Q: The target is a YolD-like family protein from Bacillus: MLPEHVARLNPIIDEQQAEEFEAAIAYAMSVNKPLIFSIYESGVVNQLKGFTQYINYEKKMLHIKELSDDIHFVLLDDIVGVSYD

The starting nanobody, numbered sequentially like the target, is: EVQLQASGGGLVQAGGSLRLSCAASRSIISILEWGWYRQAPGKQRELVASIDVNGPKIYPDSVKGRFAISRDNAENTVYLQMNSLKPEDTAVYYCNTRGLFTNDFWGQGTQVTVSS

Folding the sequences together gives this model.
Amino acid sequence: MLPEHVARLNPIIDEQQAEEFEAAIAYAMSVNKPLIFSIYESGVVNQLKGFTQYINYEKKMLHIKELSDDIHFVLLDDIVGVSYD
Amino acid sequence: EVQLQASGGGLVQAGGSLRLSCAASRSIISILEWGWYRQAPGKQRELVASIDVNGPKIYPDSVKGRFAISRDNAENTVYLQMNSLKPEDTAVYYCNTRGLFTNDFWGQGTQVTVSS
């Protein structure tokens, strides 16, 4: 039996996930704690651990600072997971 | 479903003060950004104050130093203290929450009328 070609899922999150991700980000920012973000890009999901420093609502982008002080700019549309450390 | 309930409007003489409040109907544990907007007849709705989850506040020059926004996360409530009111502050005032992955929500307005 040949492996079936598995179409990659669009990283559209559902309403419950949206509420959960948003609550986690809001809480973590309020208590200055890092989160683990799962970032989907070009068919690959990578994890990024960092502090949300700024939310750009116009560009729909997060500024995430790693513990190393590197700053990542992450589009909201690329976020498919948010969890606590 | 989240509903925002704004209150505290009314009629006040110039130089007076009012305090607006806006509460979310459902217990939303964390809200990223609250905002107050106003709209006078025939004008576009404009930002009056905003406050994000970390506490940074934004005011346009027209109200800076006279208005103060604050939030009570435990009560899911935002406040707008309006001091030194002027007739040009007359408007319907609206509160909102700005969502990141979720929708923005808007409250029904509360009328503020400042007489000379």

A: All structures and binding changes here are computed rather than measured, and reflect how a structure prediction model rates each variant's interface.

Q: What does E33K/N54R/R98K do to the nanobody in the first trial?

A: It gives a better predicted binder, and all three substitutions carry forward. In CDR2, R54 keeps the asparagine's contact with target M29 and adds a hydrogen bond to the backbone of target Q53. The lysines in CDR1 and CDR3 rest against target Y57, as their predecessors do. Arginine's longer reach may help, but no substitution can be credited separately.

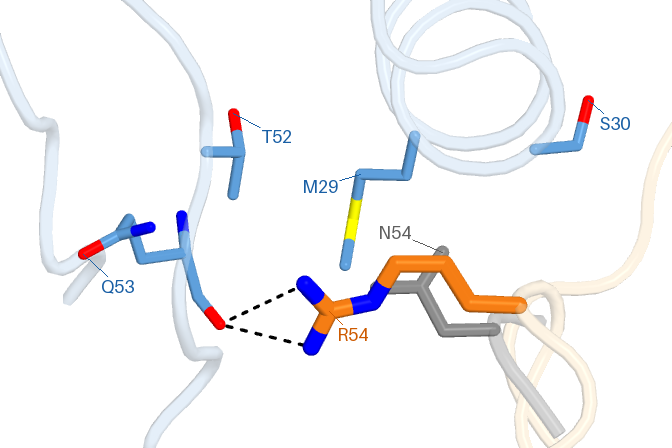
N54R is shown near target M29 and Q53, with the old side chain gray, the new one orange and target residues blue. Here and below, any dashes link polar atoms that lie close in one sampled model; the text follows the consensus of the predictions, so the two can differ.

Q: What about F101H, in CDR3?

A: Predicted affinity decreases sharply. Binder F101 sits among target I13, A18, F21, I25, L76 and I79, and with histidine the model finds no reliable binding arrangement. A smaller, polar ring probably suits this hydrophobic pocket poorly.

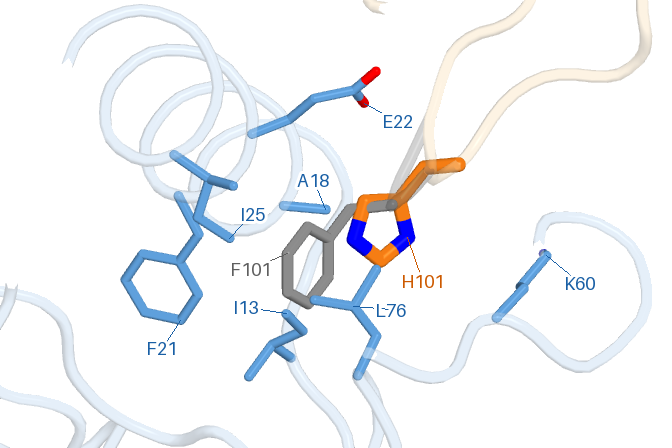
F101H is shown among target I13, F21, I25 and L76.

Q: And L100K, next door?

A: This is predicted to be strongly deleterious. Binder L100 touches target I55, L62 and L76 while its backbone hydrogen-bonds to target E22. The lysine variant cannot be placed with confidence, plausibly because burying a charge among those nonpolar side chains is costly.

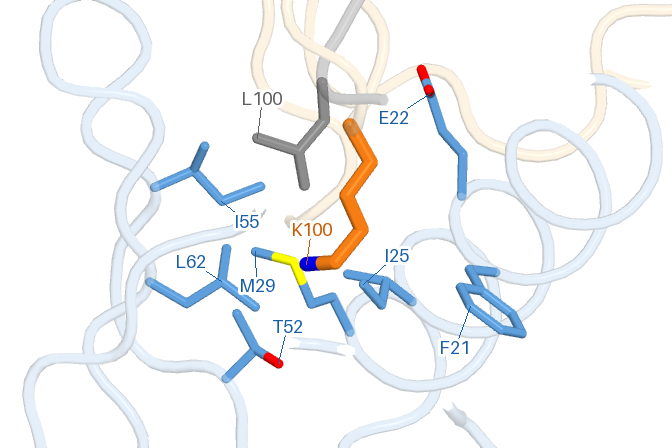
L100K is laid onto the earlier design's pose, near target I25, I55 and L62.

Q: How does T102R fare?

A: It is predicted to be neutral, so threonine stays. Binder T102 lies against target A18, E19 and E22, hydrogen-bonding to E22 through both backbone and side chain. Arginine keeps the backbone bond and forms salt bridges with both glutamates, but leaves A18, while binder L100 loses its packing against E22. The gains and losses may cancel.

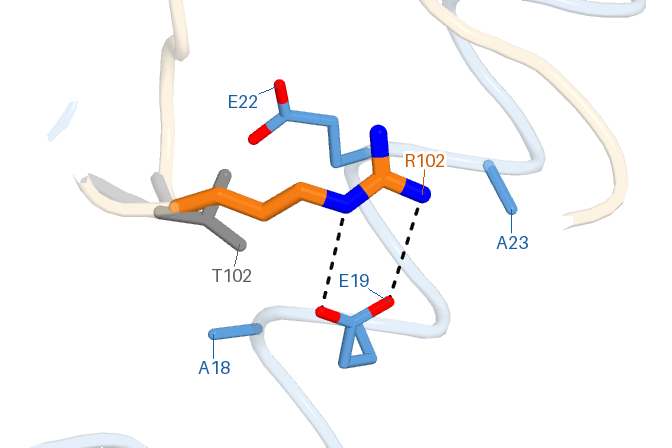
T102R is shown beside target A18, E19 and E22.

Q: What happens with L32P/G99S/T102R?

A: The variant ranks lower than the best design so far. In CDR1, P32 keeps leucine's contacts with target E22, A26 and I55. Binder S99 gains a hydrogen bond to E22, R102 forms salt bridges with target E15 and E22, and binder R26 pairs with target E19. However, binder residues 101 and 102 lose their backbone bonds to E22, and F101 loses target I79. The new polar contacts seem not to compensate for a less well seated CDR3.

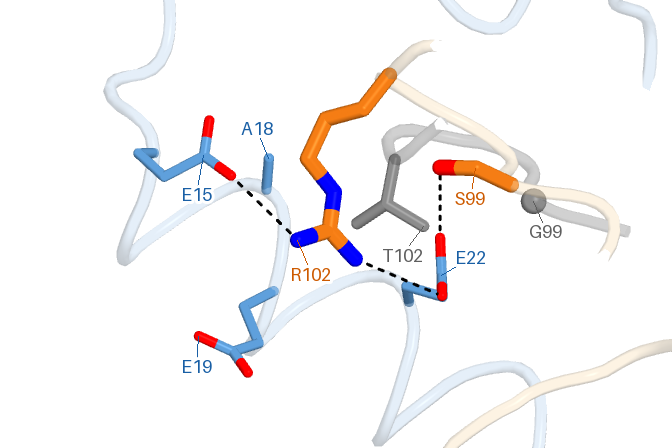
T102R and G99S are shown with target E15, A18, E19 and E22.

Q: What does G99Y do on its own?

A: It makes the nanobody far less likely to bind, by the model. Binder G99 only grazes target E22, Y57 and K60, yet tyrosine leaves no dependable model of the complex. The loop may need glycine's small size or backbone freedom to position the residues that follow.

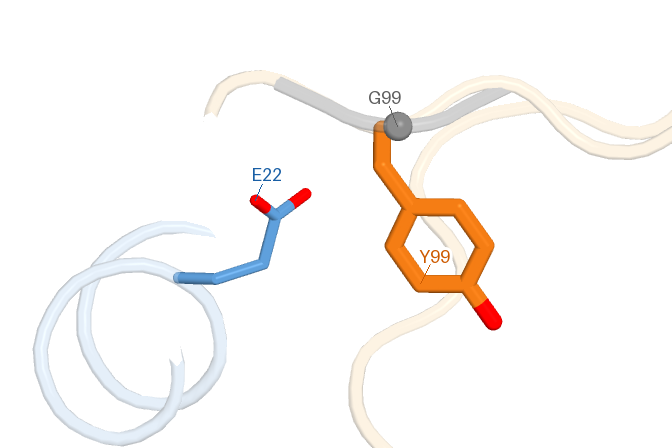
G99Y is shown next to target E22.

Q: How does R54L/K98N/F101M compare?

A: It is a poorer predicted binder. Binder L54 still meets target M29 but loses the hydrogen bond to Q53, and binder N98 hardly reaches target Y57. M101 stays against target A18, F21, L76 and I79 but gives up packing with I13, E22 and I25. A less completely filled pocket is a plausible cause, though the other losses may contribute.

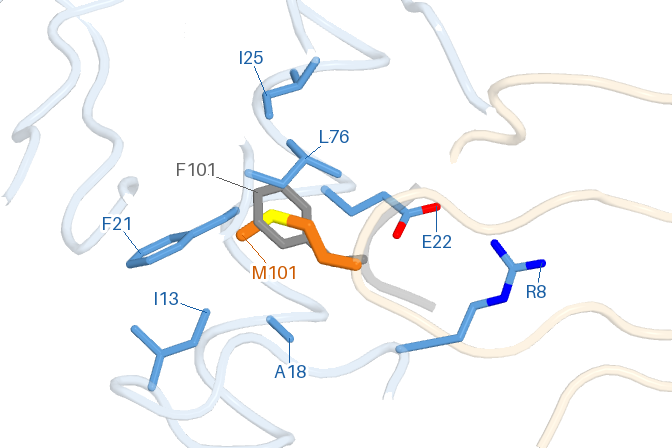
F101M is shown among target I13, A18, F21, I25 and L76.

Q: What comes of I29L/L32P/N103P?

A: Predicted affinity increases, making this the best design so far. Binder I29 has no lasting target contact, whereas L29 lies against target Y27 and their backbones share a hydrogen bond. Binder P32 keeps target E22 and A26 but loses I55, and P103, like the asparagine, makes no consistent contact. Elsewhere, the backbone of binder E1 bonds to target E19, binder V53 gains target S30, and binder L100 trades target L62 for Y57. The new CDR1 attachment may be the reason, but the prolines could also help by shaping the loops.

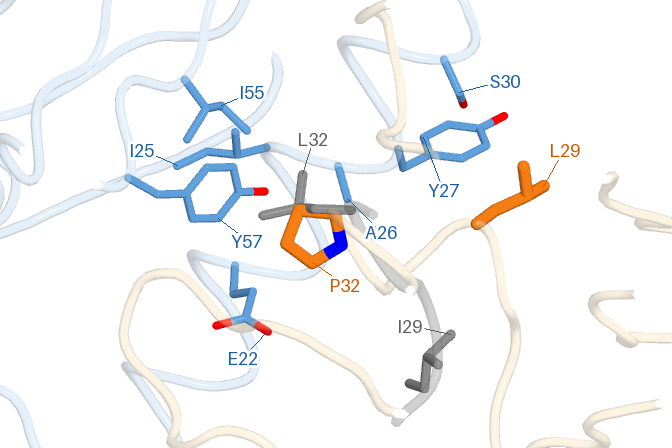
L32P and I29L are shown near target E22, A26 and Y27.

Q: And D52E, in CDR2?

A: It is predicted to be beneficial and is kept. Aspartate only brushes target Y57, and the longer glutamate, with the same charge, brushes I55 as well. Such faint contacts do not really explain the gain.

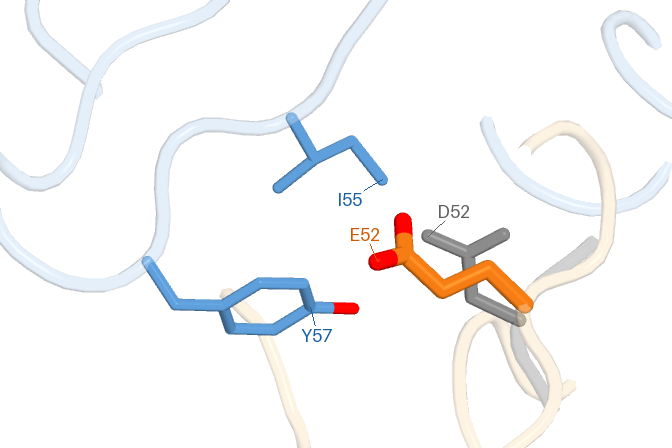
D52E is shown near target I55 and Y57.

Q: What is the outcome of R26Y/L29Y/L100V?

A: It ranks far lower, with no trustworthy placement on the target. Beforehand, binder R26 is at the fringe of target E19 and E22, binder L29 holds target Y27, and binder L100 reaches target I25, I55, Y57 and L76. Valine may be too short for that patch, or tyrosine too bulky at position 29, but the trial cannot separate the effects.

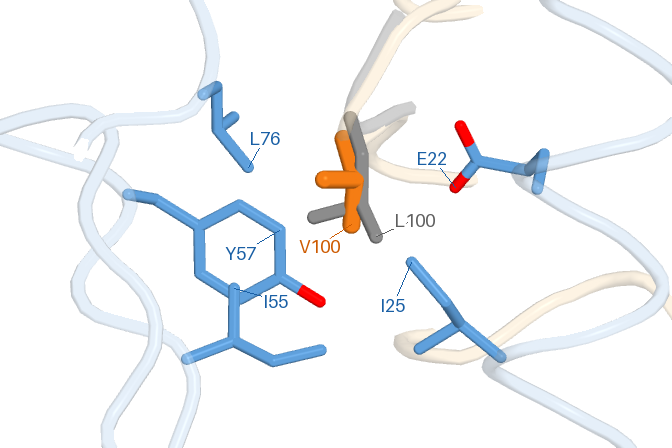
L100V is shown with target I25, I55, Y57 and L76.

Q: How about E52D/P56N/G99S?

A: This is a much poorer predicted binder, and its position on the target is uncertain. Binder E52 and G99 have only marginal contacts and P56 has no stable one, so direct contacts explain little. E52D undoes an earlier gain, and replacing proline and glycine may alter the loop shapes.

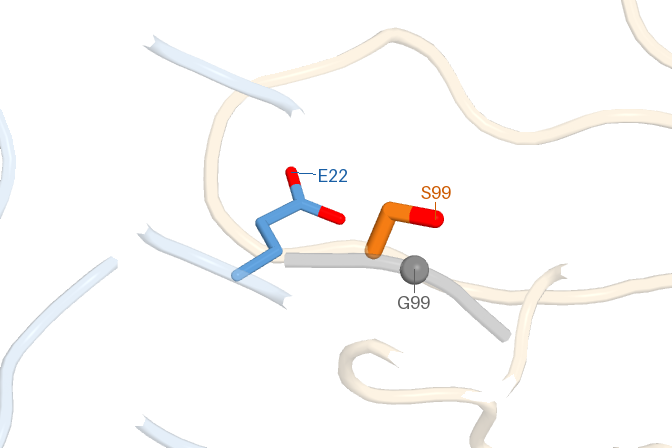
G99S is shown beside target E22.

Q: What does W34M, in CDR1, do?

A: It ranks higher and becomes part of the best design so far. Neither tryptophan nor methionine touches the target consistently, so the contacts offer no explanation. An indirect effect on how the nanobody supports its loops is possible.

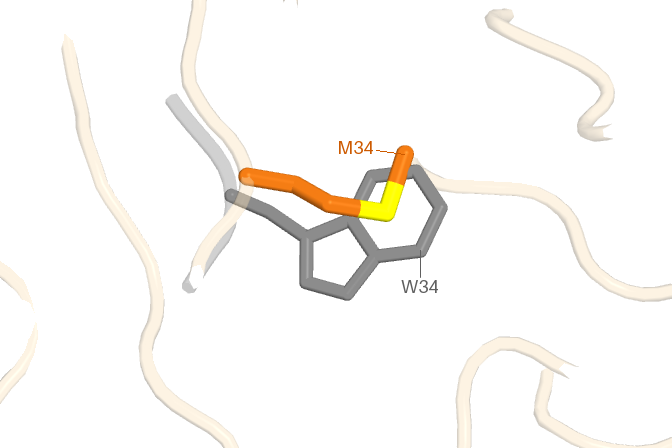
W34M is shown with no target residue close enough to be drawn.

Q: And R54Y?

A: Predicted affinity is about unchanged, and arginine stays. At this stage binder R54 lies against target M29 and hydrogen-bonds to its backbone. Tyrosine keeps the packing without the bond, while binder V53 loses target M29 and S30. This part of the interface appears fairly tolerant.

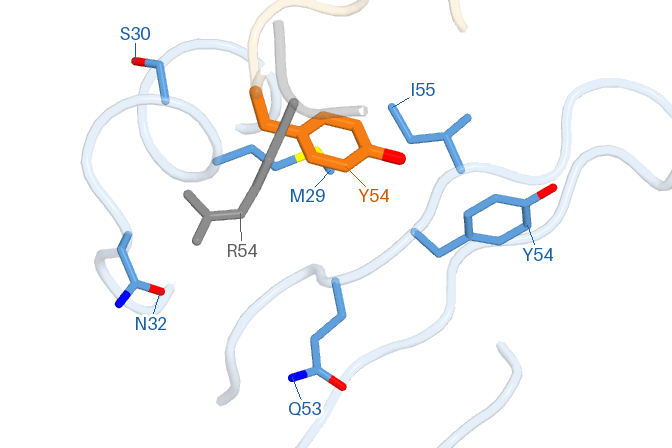
R54Y is shown near target M29, S30 and Q53.

Q: What happens with L100W?

A: The substitution is predicted to be highly deleterious. Tryptophan keeps the backbone bond to target E22, reaches target A26 and M29, and hydrogen-bonds to Y57, but loses leucine's packing with E22 and L76. Binder V53 also loses target A26, and binder F101 loses target I79. The large ring probably fits poorly and displaces its neighbours, despite its new contacts.

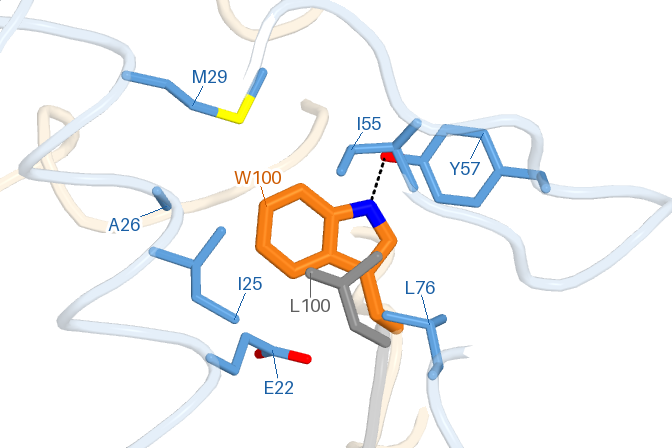
L100W is shown among target I25, A26, M29, Y57 and L76.

Q: How does K33L/E52D/T102R fare?

A: Predicted affinity decreases. Binder L33 retains target Y57, D52 loses glutamate's slight touch there, and R102 keeps threonine's packing but lacks its side-chain bond to target E22 and forms no salt bridge. Binder R54 regains the backbone of target Q53, but V53 loses target M29 and S30, and L100 loses target L76. Reversing D52E may account for part of the decline.

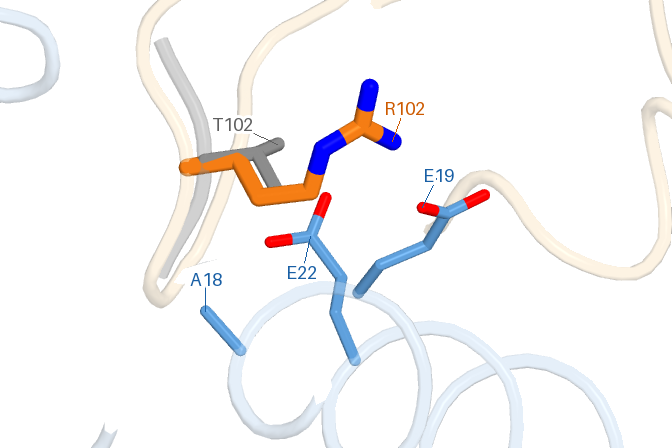
T102R is shown with target A18, E19 and E22.

Q: What about I31L/K33L/L100M?

A: By the model, this variant is less likely to bind. Binder residue 31 still only skims target A26, and residue 33 still meets target Y57. M100 keeps most of leucine's contacts but loses Y57, while binder V53 loses target S30 and F101 stops packing against target E22. Flexible methionine may fit less snugly than branched leucine, though its effect is not isolated.

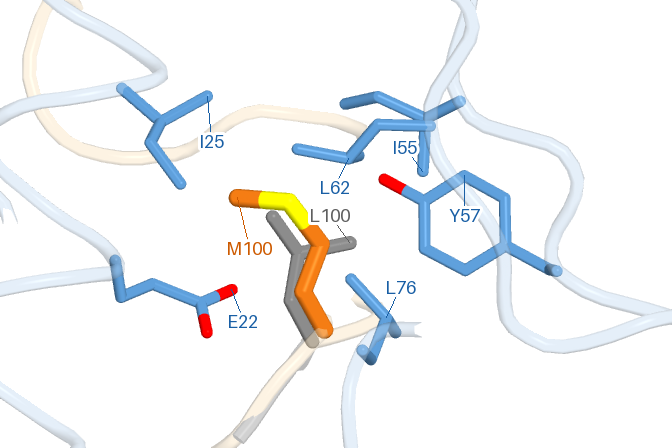
L100M is shown among target E22, I25, I55, Y57 and L76.

Q: Which design is best overall?

A: The one carrying I29L/L32P/E33K/W34M/D52E/N54R/R98K/N103P, which ranks far higher than the start and has a confidently predicted interface: EVQLQASGGGLVQAGGSLRLSCAASRSILSIPKMGWYRQAPGKQRELVASIEVRGPKIYPDSVKGRFAISRDNAENTVYLQMNSLKPEDTAVYYCNTKGLFTPDFWGQGTQVTVSS

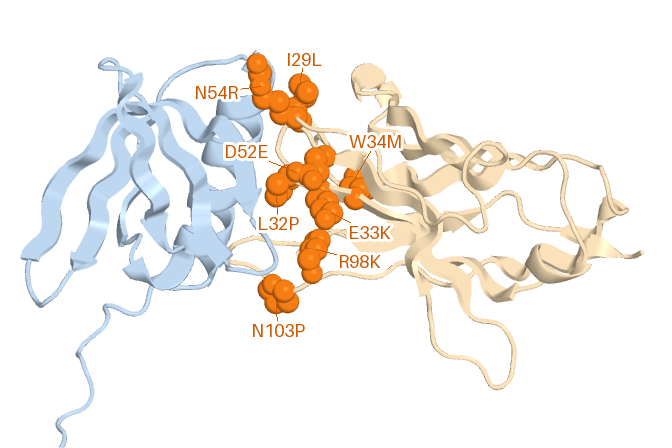
The whole final complex is shown with the target pale blue, the binder pale orange and the side chains that differ from the start as orange spheres.

Q: What does this target want from a binder?

A: The predictions favor a CDR3 that fills the target's hydrophobic patch while hydrogen-bonding to target E22. That means leucine at binder position 100, against target I25, I55, Y57 and L76, and phenylalanine at 101, in the pocket around target I13, F21 and I79. Both bond to E22 through their backbones, as does binder T102, whose hydroxyl bonds to it too. Glycine is preferred at 99, since every variant replacing it ranks lower.

Around that core, the favored design sets binder L29 against target Y27, binder K33 and K98 against target Y57, and binder V53 and R54 against target M29, with tyrosine tolerated at 54. Binder E52 and M34 are each predicted to help despite little or no contact.

The predictions argue against charge or great bulk at 100, a small polar ring at 101 and a large side chain at 99. Extra salt bridges from position 102 bring no predicted gain, so preserving CDR3's close fit appears to matter more than adding charge pairs.